Antibody variants against human Syntenin 1

The target was human Syntenin 1, with the sequence: GAMDPRTITMHKDSTGHVGFIFKNGKITSIVKDSSAARNGLLTEHNICEINGQNVIGLKDSQIADILSTSGTVVTITIMPAF

The starting antibody Fv, numbered sequentially along each chain, was: VH: QVQLQESGPGLVKPSETLSLTCTVSGGDDSEDDPEWGWIRQPPGKGLEWIGSIDDNGDTNYNPSLKSRVTISVDTSKNQFSLKMNSMTAADTAVYYCARFDEIFLFFRPVKLLIFPEYWGQGTLVTVSS VL: QSALTQPPSVSGAPGQRVAISCTGSSANQRKGLVVHWYQQLPRTAPKLLIYGFNIRNSGVPDRFSGSQSGTSASLVITGLQPEDEADYFCQSNDDKTGTLVFGTGTKVTVL

Folding the sequences together gives this model.
């Protein structure tokens, strides 16, 4: 059901945007006209994996480091944060 | 619906220390690590960030003011404060307390964004003999 | 502290579009400048309008939007209304020091 993990693959667009905001491991906002928006990334979902790496329980700075060292293709597994 | 209210003297003599308190009410502070701080605005002029303090007590100050500014928090009273030494006429301004939000934006690279989301009403502090 | 540069004033008639630019120093711009926007009505505290380029804060009408081109950012107001007459400030972060810097401010006049 609604609790199922979802996997979203995003690419750097021509403007360089991937385009989402997160806090406490949760996606809170999607930047309009971004790769995240075009690929259906969802707010109010926890980030579970990034390019196959488990990030549950990591601090935001650790998640930021993982995202910053990723290549142009970023695949994120998410789950509802309710 | 966080609410912030500044309190303190409206008049300070030159060379003396300004002491302001901000009382926080409302909202849900339990889940976040809020950052609290102060911003000032001389009459008819722009905004200047003074500094902030987080839940761990770690402070960050405007480098131009750092030598004379102290920000502290008293969680038992839901208050945080500003002390600014060696006041001069140039320090005359409206002083605002604020709650800052901290979020991460994945824009390649990831950027840390800090911005004052909630503001107090402001209190005018005049420095005059 | 380096302020972000904004035009001192802009004006428009009701219903028109106005845009307010915000530009930083080379150091701020080289770090991928991200700005937030505030509205300050007369004799009131500033209010957050836009954060993270173009994300509207809760309750902000959709006639307010943010944009970015190169090393410059803009606040755009479409369908200008008399209550939009106010001062507008941009704000960014200095990644090196963790400090916050505000723009010089822009007065919007509704004709």
């Amino acid at each position: 059901g609604a609790m199922d993990p979802r996997t979203i693959t995003m690419h750097k667009d021509s403007t360089g945007h991937v385009g989402f905001i997160f806090k406490n491991g949760k996606i809170t906002s999607i930047v309009k006209d971004s790769s995240a928006a075009r690929n259906g990334l969802l707010t109010e979902h926890n980030i579970c994996e990034i390019n196959g790496q488990n990030v549950i329980g990591l601090k935001d700075s650790q998640i930021a480091d993982i995202l910053s060292t990723s290549g142009t293709v970023v695949t994120i597994t998410i789950m509802p944060a309710f | 619906q966080v609410q912030l209210q500044e309190s303190g003297p409206g008049l300070v003599k030159p060379s003396e220390t300004l002491s302001l308190t901000c009382t926080v009410s409302g909202g849900d502070d339990s889940e976040d690590d809020p950052e609290w701080g102060w911003i000032r605005q001389p009459p008819g002029k722009g905004l200047e960030w003074i500094g902030s303090i987080d839940d761990n007590g770690d402070t960050n100050y405007n480098p131009s003011l750092k030598s004379r500014v102290t920000i502290s928090v008293d969680t038992s009273k839901n208050q945080f404060s500003l002390k600014m030494n060696s006041m001069t006429a140039a320090d005359t301004a409206v002083y605002y307390c604020a709650r800052f939000d901290e979020i991460f934006l994945f824009f390649r690279p990831v950027k840390l964004l800090i911005f004052p989301e909630y503001w107090g009403q402001g209190t005018l502090v005049t420095v005059s003999s | 502290q380096s302020a972000l540069t904004q035009p001192p004033s802009v004006s428009g008639a009701p219903g028109q579009r106005v845009a307010i630019s915000c530009t930083g120093s080379s150091a701020n711009q080289r770090k991928g400048l991200v700005v937030h926007w505030y509205q300050q009505l007369p004799r009131t505290a500033p209010k957050l309008l836009i954060y993270g380029f173009n994300i509207r804060n809760s309750g902000v009408p959709d006639r307010f939007s943010g944009s970015q081109s190169g090393t410059s950012a803009s606040l755009v107001i479409t369908g200008l209304q008399p209550e939009d007459e106010a001062d507008y400030f941009c704000q960014s972060n200095d990644d090196k020091t963790g400090t916050l810097v505000f723009g010089t401010g822009t007065k919007v006049t509704v004709l």

Everything said here about structures and binding was computed, not measured.

The first variant combined heavy Ile103Val, Leu105Ser and Phe106Glu in CDR-H3. Computed binding went down. Heavy Phe106 had rested against target Val18, Phe20, Leu67 and Val74, a hydrophobic pocket that probably suited a carboxylate poorly, and the glutamate lost Phe20 and Val74. Heavy Val103 no longer reached target Lys23, heavy Ser105 only grazed target Ile21, and the antibody shifted position.

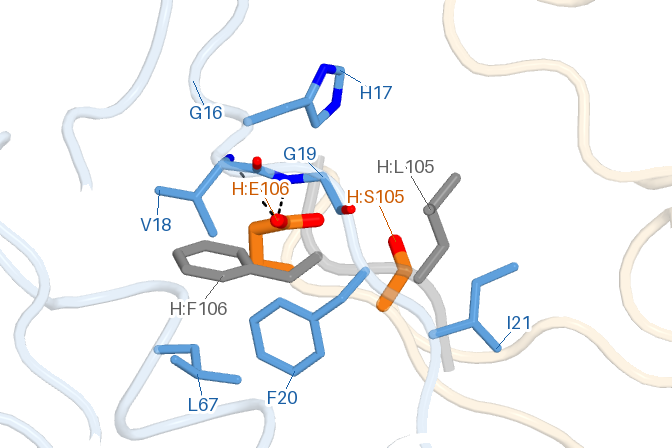
Heavy Phe106Glu and Leu105Ser near target Val18, Phe20, Ile21 and Leu67, with old side chains gray, new ones orange and target residues blue. Each close-up shows one of several predicted models, with close polar atoms joined by dashes; the text goes by what most predictions agree on, which may be fewer bonds.

With heavy Asp101Thr and Arg108Ile, predicted affinity decreased. Heavy Ile108 gained contact with target Lys12 and a backbone hydrogen bond to Gly16, but neutral Thr101 could not keep the aspartate's salt bridge to target Lys23. That loss may have outweighed the gains.

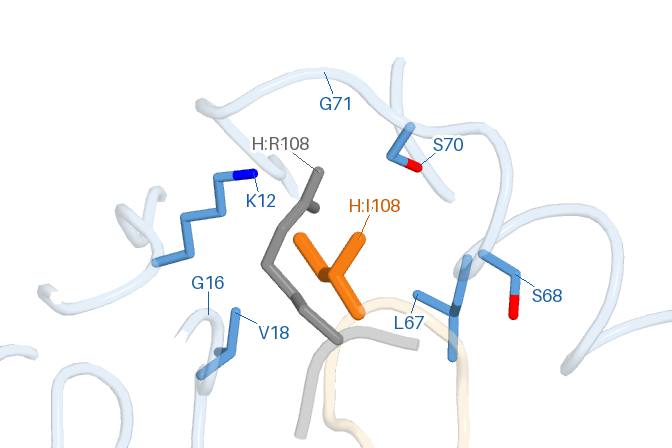
Heavy Arg108Ile near target Lys12 and Gly16.

Heavy Arg108Lys and Val110Phe, together with light Ile55Ser, were expected to reduce affinity sharply. No reliable bound arrangement emerged, so the new contacts were unknown. Heavy Val110 had fitted against target Phe22, Ala64 and Leu67, where a ring may have been too bulky, though the other edits could also have contributed.

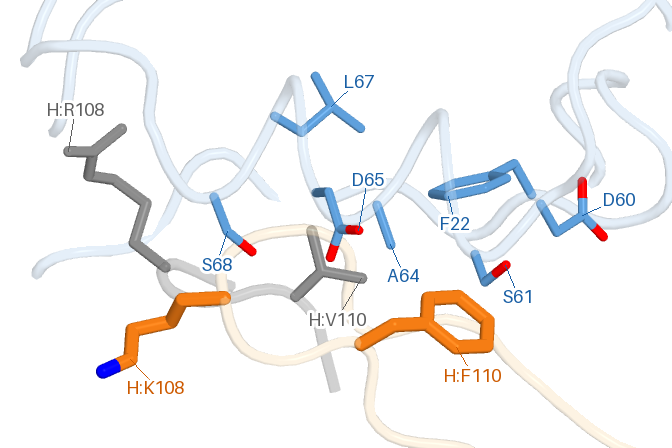
Heavy Arg108Lys and Val110Phe, overlaid on the earlier design's pose, with target Phe22, Ala64, Leu67 and Ser68.

Next came heavy Asp32Phe, Ile103Pro and Leu105Ile, and computed binding went down steeply. The antibody could not be placed with confidence. Heavy Ile103 had touched target Ile21 and Lys23, right beside the backbone bond between heavy Phe104 and target Phe22. Proline restricts the backbone and might have distorted this stretch.

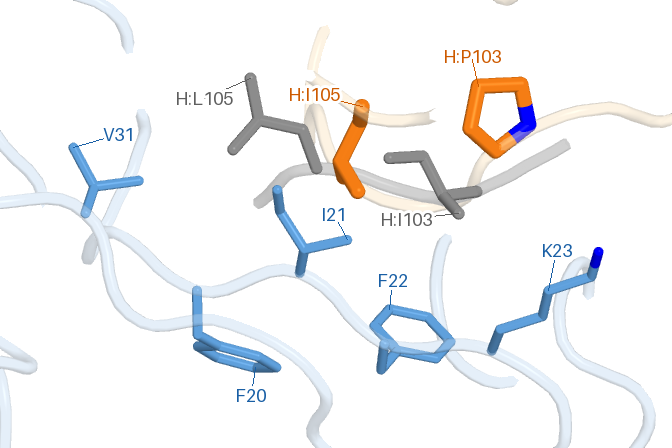
Heavy Leu105Ile and Ile103Pro near target Ile21, Phe22 and Lys23.

Heavy Leu105Phe with light Tyr51Gln and Ile55Thr left predicted affinity about the same. The new ring extended from target Ile21 to Gly19 and Val31, while both edited light residues gave up Ile21 and light Phe53 picked it up. Gains and losses may have cancelled, and the starting design remained the running best.

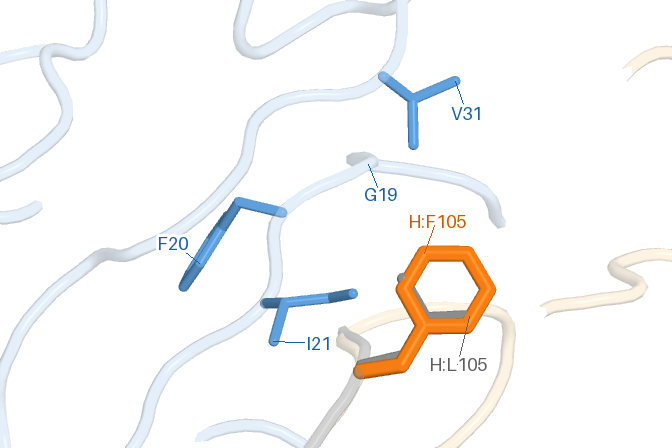
Heavy Leu105Phe beside target Gly19, Ile21 and Val31.

Predicted affinity increased with heavy Glu102Ser and Phe104Tyr. Serine kept the hydrogen bond to target Lys23, which used the heavy chain's backbone and needed no acidic side chain. Tyrosine retained the ring's contacts with target Phe22, Asp60 and Ala64 and added Ser61, a polar neighbor plausibly suited to its hydroxyl. Elsewhere, light Val34 met target Ile21 and light Gly52 bonded to target Ser29, while heavy Val110 lost its hydrogen bond to target Ser68. Both edits were carried forward.

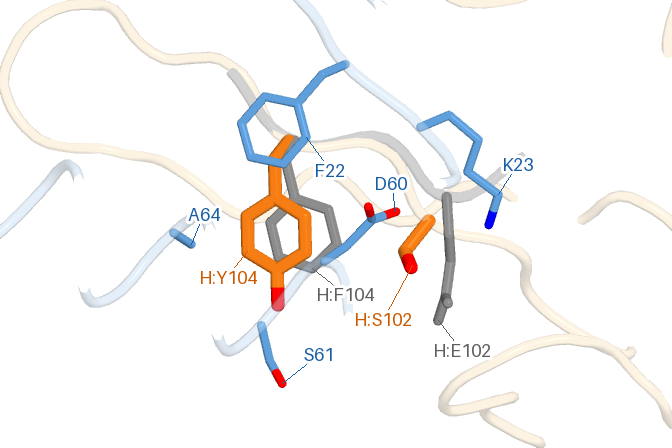
Heavy Phe104Tyr and Glu102Ser with target Phe22, Lys23, Asp60, Ser61 and Ala64.

Adding heavy Phe106Tyr with light Phe53Leu and Ile55Val was expected to enhance affinity. The tyrosine preserved the hydrophobic contacts in the pocket and added hydrogen bonds to target Lys12 and the Leu67 backbone. Light Leu53 kept target Ile21 but lost Val31, and light Val55 only brushed target Thr28. The new bonds offered a possible explanation, but no edit was isolated. This variant became the running best.

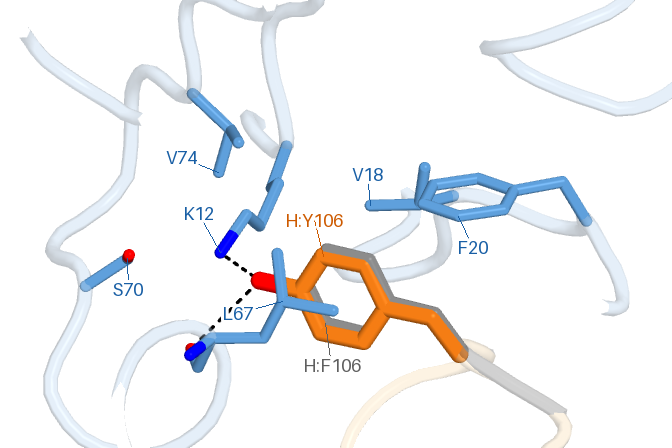
Heavy Phe106Tyr among target Lys12, Val18, Phe20, Leu67 and Val74.

The reversal heavy Tyr106Phe, paired with light Asn54Thr, made little difference to computed binding. Light Thr54 bonded to target Ser29 as the asparagine had. Phenylalanine lost the bonds to target Lys12 and Leu67 but still occupied the pocket, suggesting that the ring mattered more than the hydroxyl. The running best was unchanged.

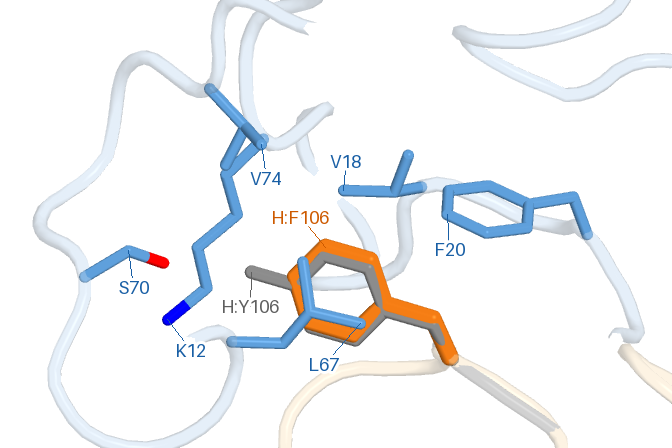
Heavy Tyr106Phe with target Lys12, Phe20, Leu67 and Val74.

For heavy Asp101Gln and Tyr106Trp, predicted affinity decreased greatly. Glutamine touched target Lys23 without a salt bridge. Tryptophan reached the same pocket residues as tyrosine but lacked its side-chain hydrogen bonds. The missing charge or a strained fit of the larger ring could have been responsible.

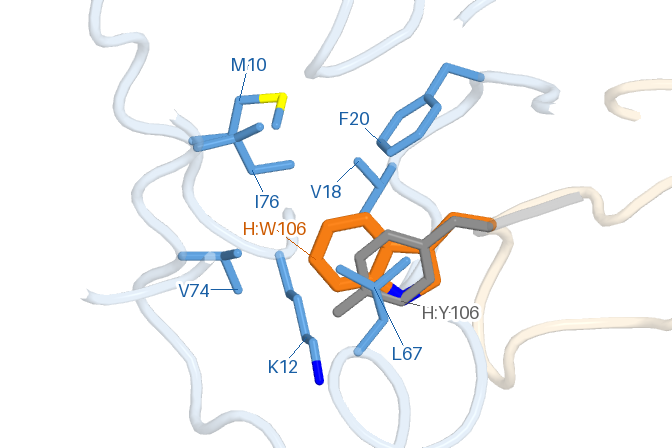
Heavy Tyr106Trp among target Met10, Val18, Phe20, Leu67, Val74 and Ile76.

When heavy Tyr106Phe was combined with light Val34Ala, computed binding went down. Phenylalanine again kept the pocket without the hydroxyl's bonds, while alanine was almost out of reach of target Ile21. Since the same heavy edit had been tolerated earlier, the lost hydrophobic contact from light Val34 was the likelier cause.

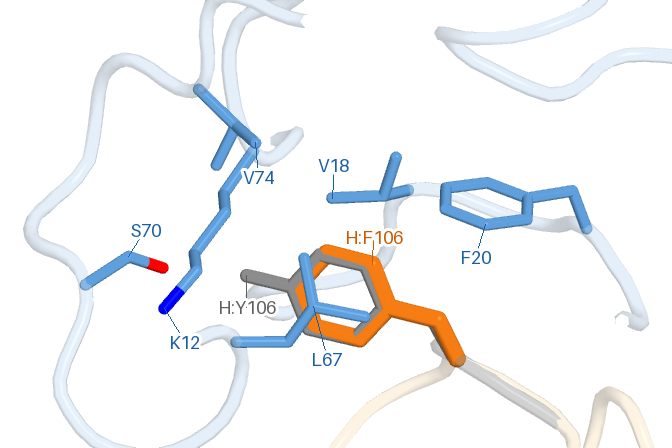
Heavy Tyr106Phe beside target Val18, Phe20, Leu67 and Val74.

A variant with heavy Asp32Glu, heavy Tyr106Leu and light Val34Ile was expected to reduce affinity substantially. Leucine lost target Lys12 and Val74, apparently filling the pocket less well than a ring. Heavy Glu32 gained bonds to the backbone of target Asp60 and Ser61, but brought its negative charge close to that of Asp60. Light Ile34 maintained contact with target Ile21.

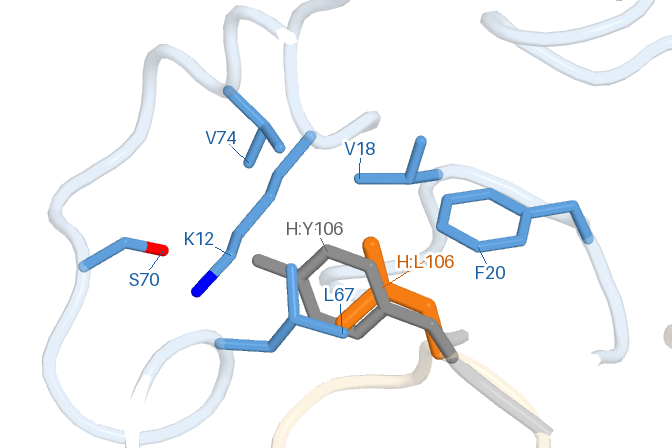
Heavy Tyr106Leu with target Lys12, Val18, Phe20, Leu67 and Val74.

Heavy Phe107Leu and Pro109Arg followed, and computed binding went up. Leucine kept contact with target His17 and the backbone bond to Val18, and traded Gly19 for hydrophobic Val31. Position 109 had no lasting target contact before or after, and heavy Tyr106 lost its bond to target Leu67, so the contacts explained little of the gain. Removing proline may have eased the loop's shape. Both edits joined the running best.

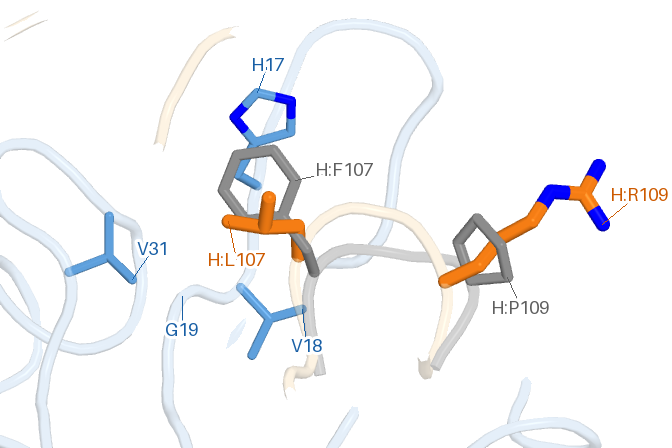
Heavy Phe107Leu and Pro109Arg with target His17, Val18, Gly19 and Val31.

Predicted affinity decreased sharply with heavy Tyr104Leu and light Tyr51Asp. The prediction gave no trustworthy complex. Light Tyr51 had no stable target contact by then, whereas heavy Tyr104 had spanned target Phe22, Asp60, Ser61 and Ala64. Losing that ring was the more direct explanation, although a new charge in the light framework could also have mattered.

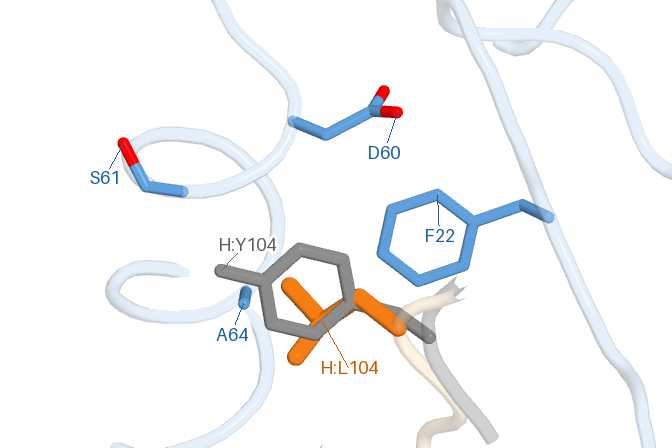
Heavy Tyr104Leu, superimposed on the earlier design's pose, near target Phe22, Asp60, Ser61 and Ala64.

The pair heavy Ile103Phe and Tyr104Asn was expected to reduce affinity severely. The binding position was again uncertain. A small polar asparagine probably could not replace the ring against target Phe22 and Ala64, and phenylalanine may have crowded the isoleucine's place by target Ile21 and Lys23.

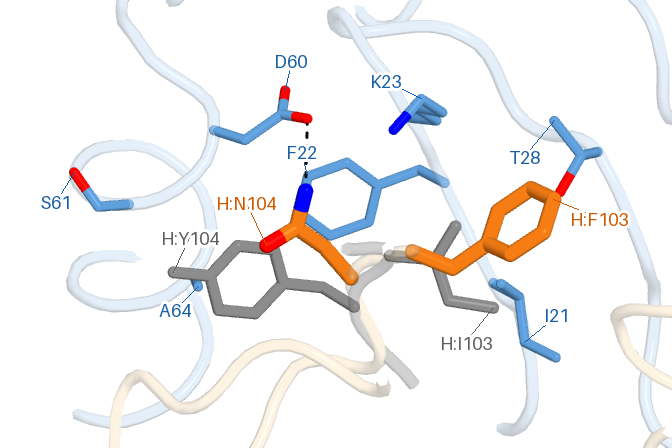
Heavy Tyr104Asn and Ile103Phe near target Ile21, Phe22, Lys23 and Ala64.

After heavy Asp101Asn and Tyr106Arg, computed binding went down. The salt bridge to target Lys23 became an ordinary hydrogen bond. Arginine bonded to target Ser70 and the Gly71 backbone but left Lys12, Leu67 and Val74, and these polar gains apparently did not repay the losses.

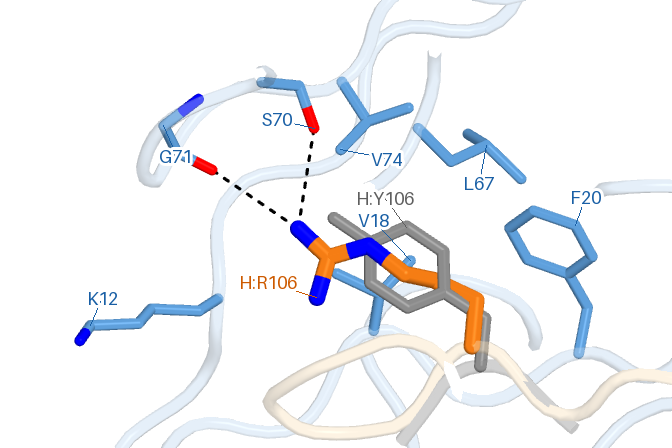
Heavy Tyr106Arg with target Phe20, Leu67, Ser70, Gly71 and Val74.

Heavy Arg108Val and light Lys31Pro left predicted affinity essentially level. Both original residues had only skimmed the target. Valine gained a backbone hydrogen bond to target Lys12 and proline settled against target His17, but these peripheral contacts seemed to add little, and the edits were not kept.

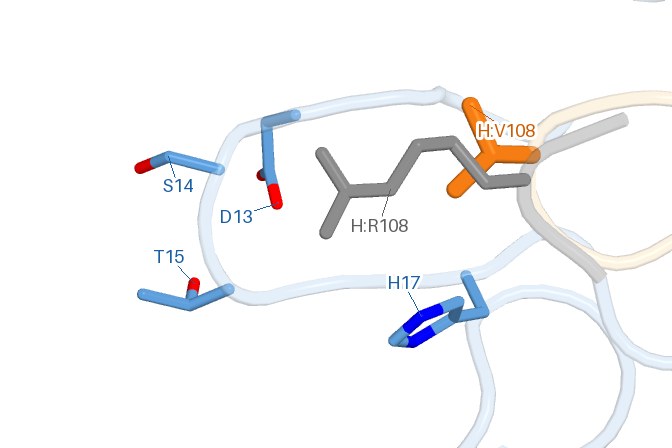
Heavy Arg108Val near target Asp13, Ser14, Thr15 and His17.

The best design overall carried heavy Glu102Ser, Phe104Tyr, Phe106Tyr, Phe107Leu and Pro109Arg with light Phe53Leu and Ile55Val. Its interface was confidently modelled and its predicted affinity was far above that of the start. Its sequence was: VH: QVQLQESGPGLVKPSETLSLTCTVSGGDDSEDDPEWGWIRQPPGKGLEWIGSIDDNGDTNYNPSLKSRVTISVDTSKNQFSLKMNSMTAADTAVYYCARFDSIYLYLRRVKLLIFPEYWGQGTLVTVSS VL: QSALTQPPSVSGAPGQRVAISCTGSSANQRKGLVVHWYQQLPRTAPKLLIYGLNVRNSGVPDRFSGSQSGTSASLVITGLQPEDEADYFCQSNDDKTGTLVFGTGTKVTVL

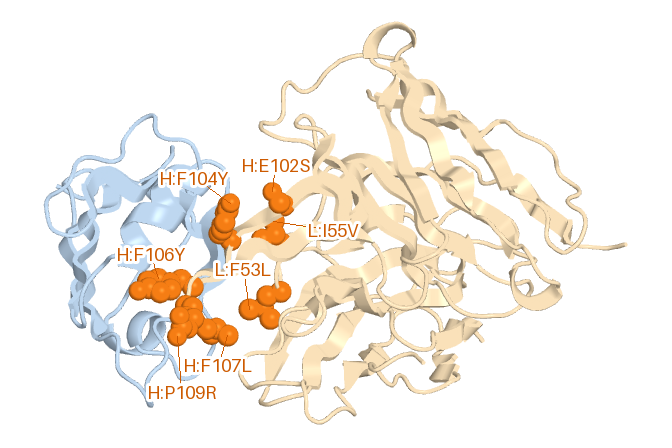
The final complex, with the target pale blue, the antibody pale orange and side chains that differ from the start as orange spheres.

The predictions favored a CDR-H3 whose backbone paired with target Val18, Gly19, Phe20 and Phe22, anchored by aromatic side chains. These were tyrosine at heavy 104, against target Phe22 and Ala64, and tyrosine or phenylalanine at heavy 106, in the pocket of target Val18, Phe20, Leu67 and Val74. They also favored aspartate at heavy 101 opposite target Lys23, which heavy Glu31 also engaged in the final design. Hydrophobic residues at heavy 103 and 105 and light 34 and 53 covered target Ile21, heavy Leu107 met target His17 and Val31, and compact heavy Val110 fitted by target Ala64 and Leu67. Light Gly52 and Asn54 supplied hydrogen bonds to target Ser29.

Most edits were tested only in combination, so the warnings were tentative. The predictions disfavored variants that neutralized heavy 101, removed the ring at heavy 104, or put a charged residue, leucine or tryptophan at heavy 106. The same held for proline or phenylalanine at heavy 103, phenylalanine at heavy 110, alanine at light 34, and a longer acid at heavy 32 reaching toward target Asp60.